# Editing a minibinder against sigM

The target is the RNA polymerase sigma factor sigM from Bacillota.

Target sequence: MDNYIEVYGRRLYGLCMNLCRERNEADDLYQETWLKALQHFDQYDQSLDFEPWITRICINTYKDVCRRKKRSPFFDFFQSSEEKDAIMERTPGRERNYVELKDAVDRLDEKLRMTVILFYFNGLDQKQTAETLNVPLGTVKSRLSTARKLLKEMMMDAEKF

Starting binder: SDELEKEYIKKRDKKEKKFFKKVKKLFKNFKKKLKKAGDDEEEKEEAIKEFRKALRFLHKRHNEDLLYLFIEYIKKLASD

Modelled complex:
């Protein structure tokens, strides 16, 4: 188990930080994910990759936390729209593109956003992403295609201003 | 379009390799501090606090790097 934590713990913690707005929430999600993994380890099919399995537990745990708090499972990286607007005013150019892309990703629906995070940011390939989300590979491909189209449109509209 | 995605993934994987190298070094330093602290619970708690802070910083920098790569990728797709 210590080897699993050392090998997979770094990427899992990064995912928790991408899912949660605050460090305390990310720490809690990380700890809860490992606790659930330990409780259900006898149900883990060891012929399958461990990383999709633990990542699925993390995503499901995150969704449960959001449901209990009656929040959207997709949080803006910024804590308020006032904070986001202030940053947009103070950081033209490079930092503004950063804020605009985060806003665009935040506006994707849950299924598209999760697929983008796993594939583009969390280092999974399409097969691993499909296994993690428990969907066919073709579904991952179509979601990524749809997400790219939407992100292109959102970024093109933002650049006009 | 497939070539643009392959280019993004190649750059991302290069960044990720550098990130994991930094995290591995951070783990080594953390293990050394825990060994030096021995049974001193206050020194252990300080070492854990420093490690968590440094790890969050590395993840934040890595996520920022990836987001800028992804912005470049999406912009190239838009001008295709």
């Amino acid at each position: 188990m210590d080897n699993y934590i050392e090998v997979y713990g770094r990427r899992l913690y990064g995912l928790c930080m991408n899912l949660c707005r605050e460090r305390n929430e990310a720490d809690d999600l990380y700890q809860e994910t490992w606790l659930k993994a330990l409780q259900h380890f006898d149900q883990y099919d060891q012929s399958l990759d461990f990383e999709p399995w633990i990542t699925r537990i993390c995503i499901n745990t995150y969704k449960d936390v959001c449901r209990r708090k009656k929040r959207s499972p997709f949080f803006d990286f910024f804590q308020s729209s006032e904070e986001k607007d202030a940053i947009m005013e103070r950081t033209p150019g490079r930092e503004r593109n950063y804020v605009e892309l985060k806003d665009a990703v935040d506006r994707l629906d849950e299924k598209l956003r999760m697929t983008v995070i796993l594939f583009y940011f969390n280092g999974l390939d399409q097969k691993q992403t499909a296994e993690t989300l428990n969907v066919p590979l073709g579904t991952v491909k179509s979601r990524l295609s749809t997400a790219r189209k939407l992100l292109k449109e959102m970024m093109m509209d933002a650049e006009k201003f | 379009s497939d070539e643009l995605e392959k280019e993004y993934i190649k750059k991302r994987d290069k960044k990720e390799k550098k990130f994991f190298k930094k995290v591995k070094k951070l783990f080594k330093n953390f293990k050394k501090k825990l060994k030096k602290a021995g049974d001193d619970e206050e020194e252990k708690e300080e070492a854990i606090k420093e490690f968590r802070k440094a790890l969050r910083f590395l993840h934040k920098r890595h996520n920022e790097d990836l987001l800028y790569l992804f912005i470049e990728y999406i912009k190239k797709l838009a001008s295709d």

Every structure and binding outcome here was predicted by computer, and none was measured.

Round 1. E5G/Y68S changed a residue on each binder helix. Glu5 had touched the target's Phe119, hydrogen-bonded to Tyr120 and formed a salt bridge with Arg148, while Tyr68 lay against its Arg94 and Tyr98. Predicted affinity was essentially unchanged, and the starting design remained the template, the base for further edits. Neither small replacement kept a steady contact, suggesting that the original interactions were dispensable here.

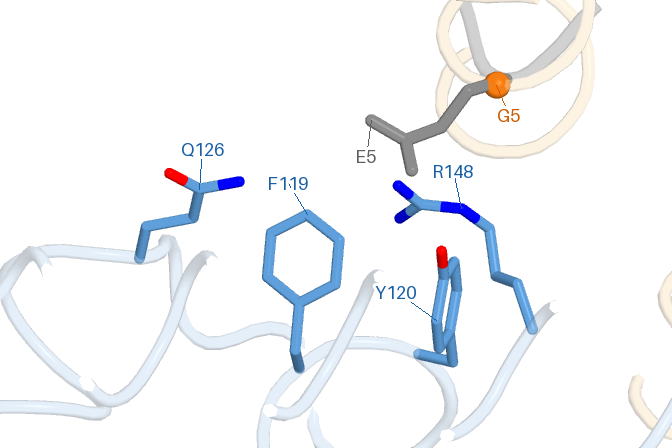
E5G near the target's Phe119, Tyr120 and Arg148, with the old side chain gray, the new one orange and target residues blue. Here and below, any dashes link polar atoms that lie close in one sampled model; the discussion ignores those that don't recur across predictions.

Round 2. E5Q/R12M neutralized Glu5 along with binder Arg12, which had hydrogen-bonded to the backbone of the target's Phe119. The variant ranked far lower, and no reliable bound structure emerged. Since Glu5 had just proved replaceable, losing Arg12 was the likelier cause: methionine cannot donate that hydrogen bond.

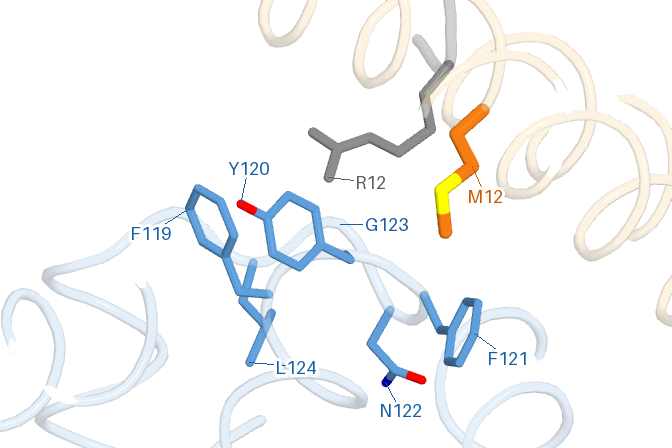
R12M beside the target's stretch from Phe119 to Leu124.

Round 3. R12L/F20D/N63L replaced Arg12 again, plus Phe20, which rested on the target's Arg10 and Arg11, and Asn63, which hydrogen-bonded to its Asn18. Predicted affinity decreased. Asp20 formed salt bridges with those arginines and Leu63 found the target's Phe78, but Leu12 only grazed Phe119 and Tyr120. Binder Glu5 and Tyr8 also lost their hydrogen bonds to Tyr120, so a loosened first helix may have outweighed the new charge pairing.

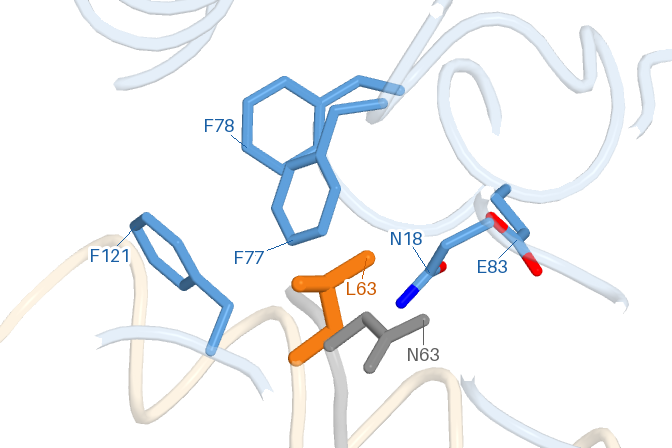
N63L with the target's Asn18, Phe78 and Phe121.

Round 4. H59L/E64L/F70L put leucines along the second helix. His59 had hydrogen-bonded to the backbone of the target's Arg10 and Gly14 and touched Tyr13 and Met17. Glu64 had leaned on the target's Tyr98, and Phe70 sat among its Leu101, Tyr120, Phe121 and Leu151. The design underperformed badly in silico, yielding no trustworthy complex. Shrinking Phe70 may have left a hydrophobic pocket underfilled, though any of the edits could have been responsible.

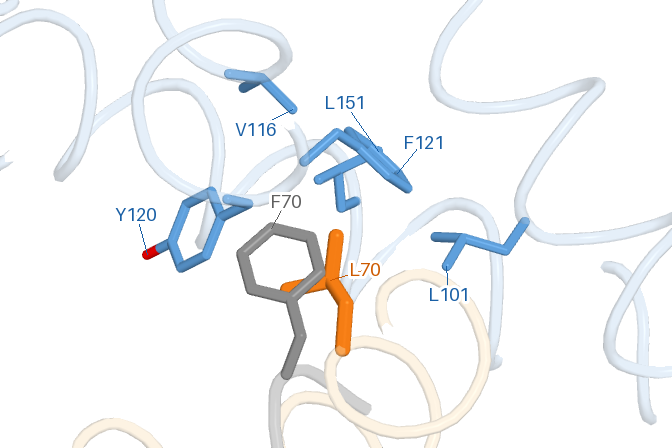
F70L among the target's Leu101, Tyr120, Phe121 and Leu151.

Round 5. E16D/R56Y shortened Glu16, a salt-bridge partner of the target's Arg11, and replaced Arg56. That arginine had hydrogen-bonded to the target's Tyr13 and paired with Asp27, but also pressed against its positively charged Arg23. Predicted affinity increased sharply, and this became the template. Asp16 kept the salt bridge, while Tyr56 settled against the target's Tyr13, Met17 and Arg23. Trading charge repulsion for aromatic packing plausibly helped, although the edits were not tested separately.

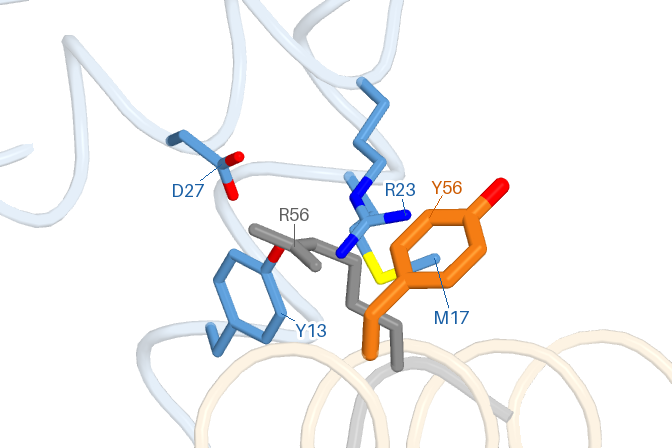
R56Y beside the target's Tyr13, Met17, Arg23 and Asp27.

Round 6. F20W/K24W/Y68L altered Phe20 on the target's Arg10 and Arg11, Lys24 at the fringe of its Glu6, and Tyr68 on its Arg94. The combination was expected to reduce affinity substantially. Both tryptophans reached Arg10 and Leu68 still touched Arg94, but binder Asp16 lost its salt bridge, Phe27 left the target's Ile5, and Tyr56 left its Tyr13. The bulky rings may have pushed neighboring residues off the surface.

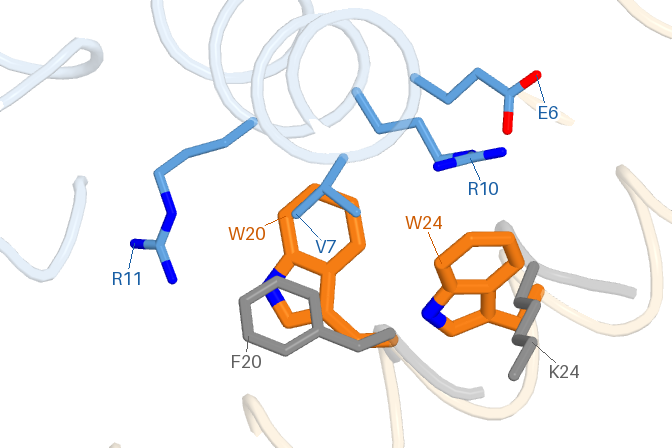
F20W/K24W near the target's Glu6, Arg10 and Arg11.

Round 7. H59F/A78E changed His59, then bonded to the target's Arg10 backbone and touching Tyr13 and Gly14, and Ala78, which met its Met156. The pair ranked much lower. Phe59 made broad contact but could not keep the hydrogen bond, and Glu78 lay against the target's Lys152. Binder Lys60 slipped off Met17 and Asn63 lost a backbone bond to Gly14, hinting that phenylalanine crowded this spot.

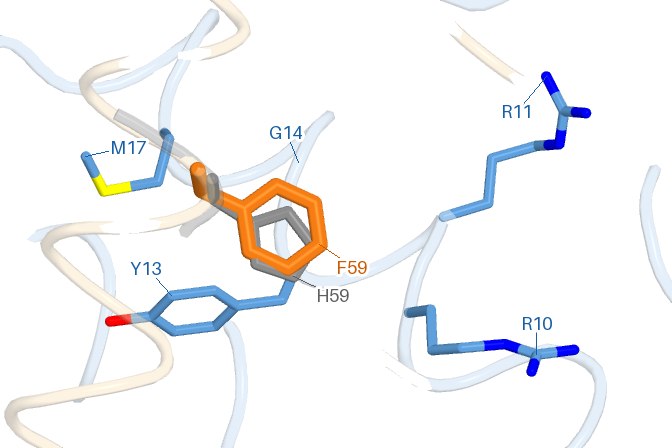
H59F against the target's Arg10, Tyr13, Gly14 and Met17.

Round 8. E5D/L66Q/L67I shortened Glu5 and changed adjacent leucines: Leu66 on the target's Phe121, and Leu67 on its Tyr98, Leu101 and Phe121. These edits were predicted to weaken binding. Asp5 made no lasting contact, Gln66 merely brushed the aromatic patch, and Ile67 no longer reached Leu101. Binder Ile74 also left the target's Leu151 and Met155. Polar glutamine was probably a poor partner for Phe121, though its effect was not isolated.

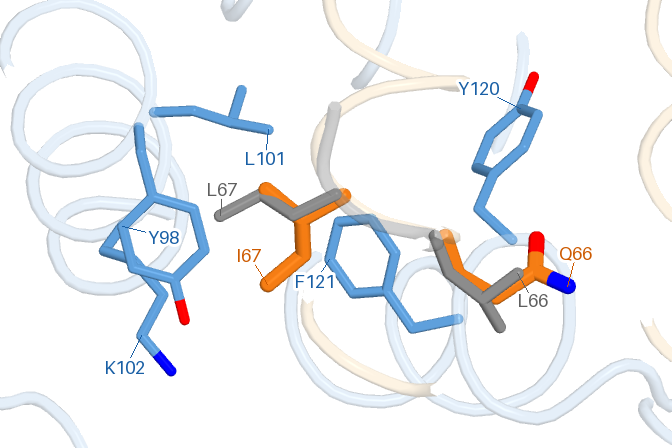
L66Q/L67I near the target's Tyr98, Leu101, Tyr120 and Phe121.

Round 9. Y8F/F20M/I71R edited Tyr8, which packed against the target's Tyr120 and hydrogen-bonded to its backbone, Phe20 on its arginine pair, and Ile71 on its Asn97 and Leu101. The variant underperformed the template in silico. Phe8 kept the packing but lacked the bonding hydroxyl, and Met20 touched only Arg10. Arg71 brought charge against the target's greasy Leu101 and Met155, while binder Lys75 lost its salt bridge to Glu159. Each change could have contributed.

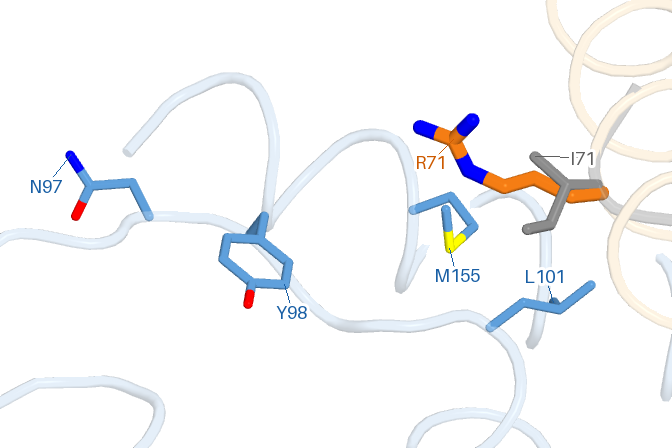
I71R among the target's Asn97, Tyr98, Leu101 and Met155.

Round 10. I9W/E41D enlarged Ile9, which only skimmed the target's Phe119, and shortened Glu41, which had no stable target contact. Predicted affinity fell. Asp41 stayed clear of the interface, while Trp9 spread across the target's Phe119, Tyr120 and Gly123. Binder Arg12 switched its backbone bond from Phe119 to Phe121 and came close to the target's like-charged Arg11. The larger ring seemed to gain contact by displacing a useful neighbor.

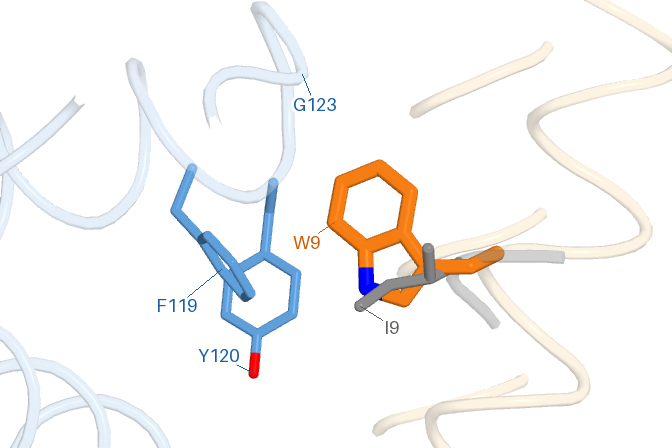
I9W beside the target's Phe119, Tyr120 and Gly123.

Round 11. E5K/N63Y reversed the charge of Glu5, opposite the target's Arg148, and replaced Asn63, which hydrogen-bonded to its Gly14 backbone. The ranking dropped steeply, and the binder could not be placed with confidence. Lysine might repel Arg148, a penalty glycine would have avoided, and tyrosine might be too large for the asparagine's site.

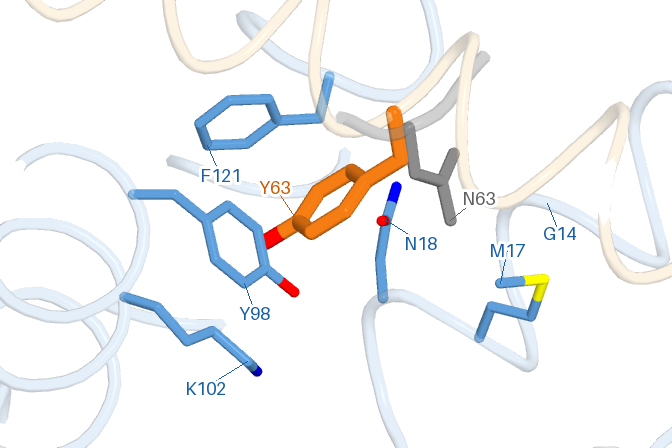
N63Y near the target's Gly14, Met17, Asn18 and Tyr98.

Round 12. F20E/L55F/H59T changed Phe20 on the target's Arg10 and Arg11, Leu55 on its Tyr13, and His59 at its Arg10 backbone, Tyr13 and Gly14. The trio was expected to enhance affinity and became the template. Glu20 formed a salt bridge with Arg10, as did binder Asp16. Phe55 reached the target's Arg10, Tyr13 and Tyr30, and Thr59 fitted against Tyr13 and Met17. Complementary charge and a shift of bulk from position 59 to 55 probably worked together.

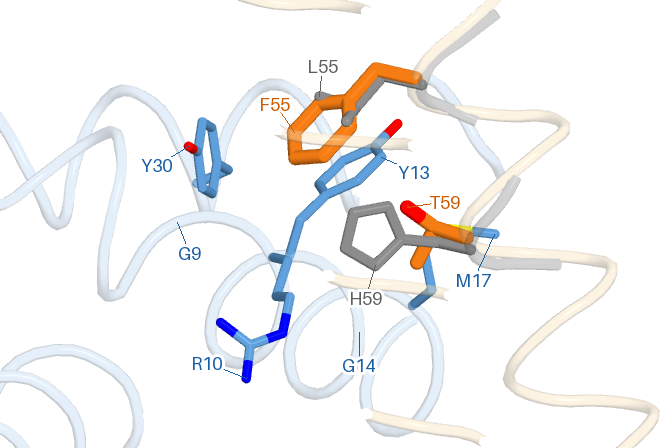
L55F/H59T with the target's Arg10, Tyr13, Met17 and Tyr30.

Round 13. F19D/L67T made hydrophobic residues polar: Phe19, which lay on the target's Arg10, and Leu67, which touched its Tyr98, Leu101, Lys102 and Phe121. This design outperformed the template in silico and replaced it. Asp19 had no persistent partner and Thr67 retained only Tyr98, while binder His62 gained a hydrogen bond to Arg10. Extra negative charge near the target's arginines may have helped, but the contacts did not clearly explain the gain.

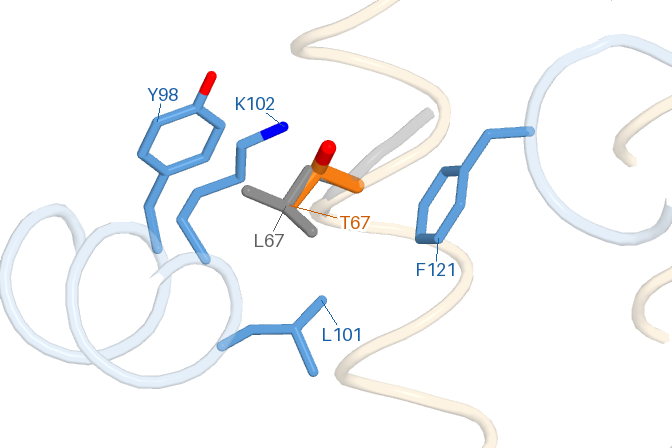
L67T near the target's Tyr98, Leu101, Lys102 and Phe121.

Round 14. R12E/E64A reversed the charge of Arg12, which bonded to the target's Phe119 backbone and touched Gly123, and trimmed Glu64, which rested on its Tyr98. The variant ranked far lower, with no dependable binding pose. Glutamate cannot donate a hydrogen bond to a backbone carbonyl, consistent with the earlier replacements of Arg12, though alanine's short reach toward Tyr98 may also have mattered.

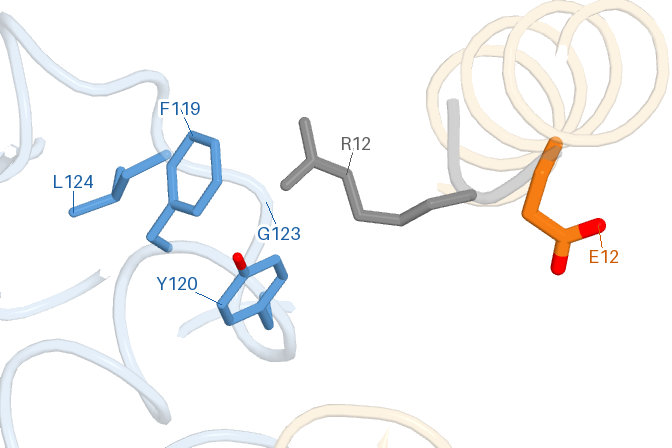
R12E, overlaid on the template's pose, with the target's Phe119, Tyr120, Gly123 and Leu124.

Round 15. F55L/Y56R/T59H restored the starting residues where Phe55, Tyr56 and Thr59 surrounded the target's Tyr13, with Tyr56 also on its Arg23. The reversal was predicted to weaken binding greatly. Leu55 scarcely reached the target's Tyr30, and Arg56 again faced the like charge of Arg23. Arg56 recovered its salt bridge to the target's Asp27 and His59 its backbone bond, but these apparently could not compensate. This supported the value of the cluster as a group.

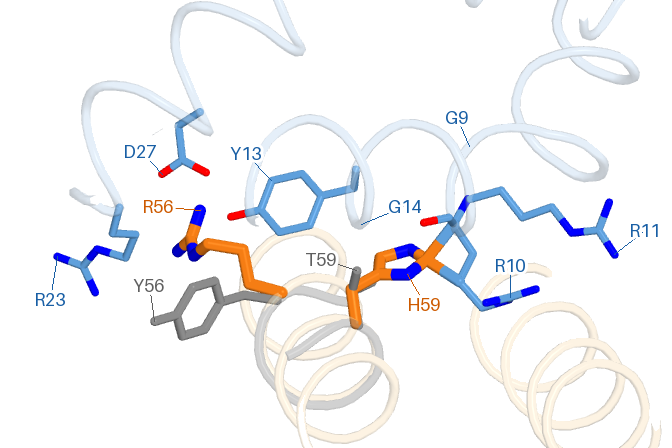
Y56R/T59H beside the target's Arg10, Tyr13, Arg23 and Asp27.

Round 16. V23Q/T59L lengthened Val23, which touched the target's Arg10, and Thr59, which touched its Tyr13 and Met17. Predicted affinity decreased markedly. Gln23 hydrogen-bonded to Arg10 and the target's Glu6 backbone, and Leu59 traded Met17 for Arg10. Meanwhile, binder Glu20 lost its salt bridge and Phe55 came away from Tyr13 and Tyr30. The longer side chains probably intruded on an arrangement that suited compact ones.

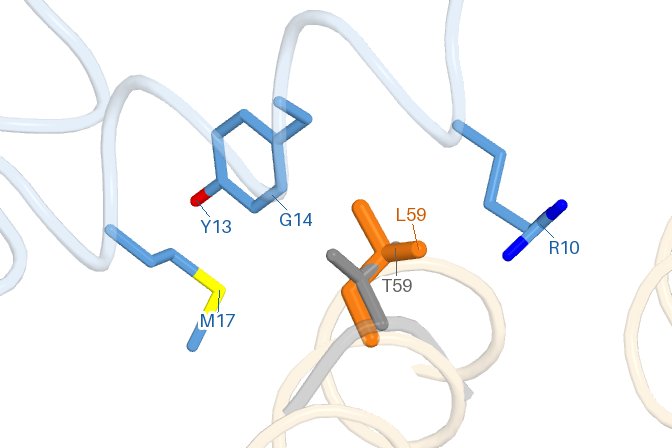
T59L with the target's Arg10, Tyr13, Gly14 and Met17.

Round 17. I9Y/E64K replaced Ile9, now resting on the target's Phe119, and Glu64, on its Tyr98. The design underperformed by a wide margin in silico, and no convincing complex was obtained. A large ring at position 9 may again have disturbed Arg12. However, every variant lacking Glu64 also lacked a reliable pose, so either edit could have been the cause.

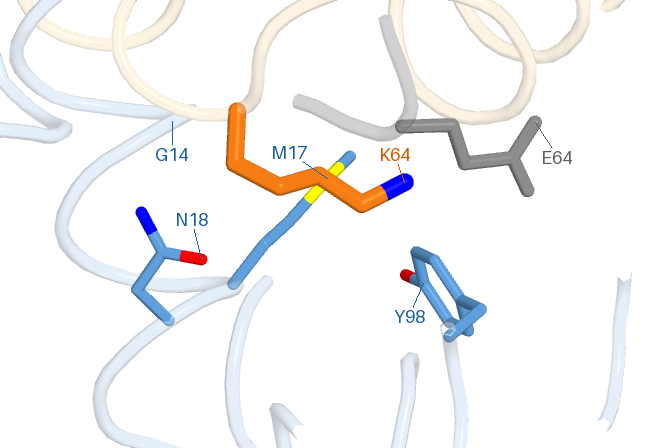
E64K, overlaid on the template's pose, near the target's Met17, Asn18 and Tyr98.

The best design came from round 13 and carried E16D/F19D/F20E/L55F/R56Y/H59T/L67T. It ranked far higher than the start, with a confidently predicted interface.

Final binder: SDELEKEYIKKRDKKDKKDEKKVKKLFKNFKKKLKKAGDDEEEKEEAIKEFRKAFYFLTKRHNEDLTYLFIEYIKKLASD

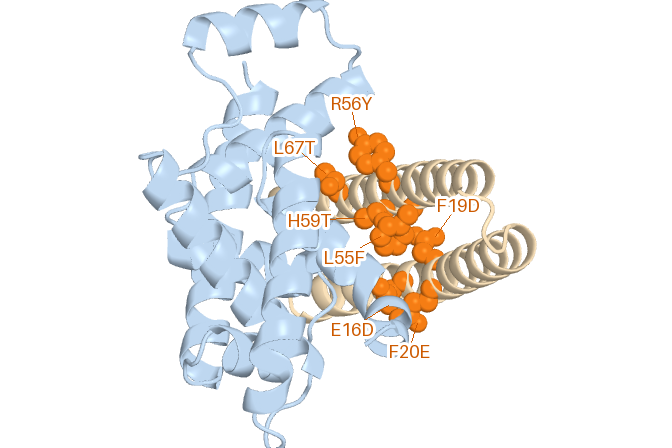
The whole final complex, with the target pale blue, the binder pale orange and side chains that differ from the start as orange spheres.

Around the target's Arg10 and Arg11, the predictions favor acidic binder residues, with Asp16 and Glu20 forming salt bridges. Around its Tyr13 and Met17, they favor aromatic rings at binder positions 55 and 56 and a compact threonine at 59, with Asn63 bonding to the target's Gly14 backbone.

At the target's Phe119 and Tyr120, they favor keeping the binder's hydrogen-bond donors Tyr8 and Arg12, with modestly sized Ile9 between them. The hydrophobic surface of the target's Leu101, Phe121, Leu151 and Met155 appears to want nonpolar partners: binder Leu66, Phe70, Ile71 and Ile74. Binder Glu64 looks worth keeping against Tyr98, whereas position 67 accepted threonine, and 5 and 68 tolerated small residues.

The predictions discourage positive charge facing the target's Arg23 or Arg148, large rings at binder positions 9, 20, 24 and 63, and side chains bulkier than threonine at 59. Because edits always came in groups, these single-position preferences remain inferences.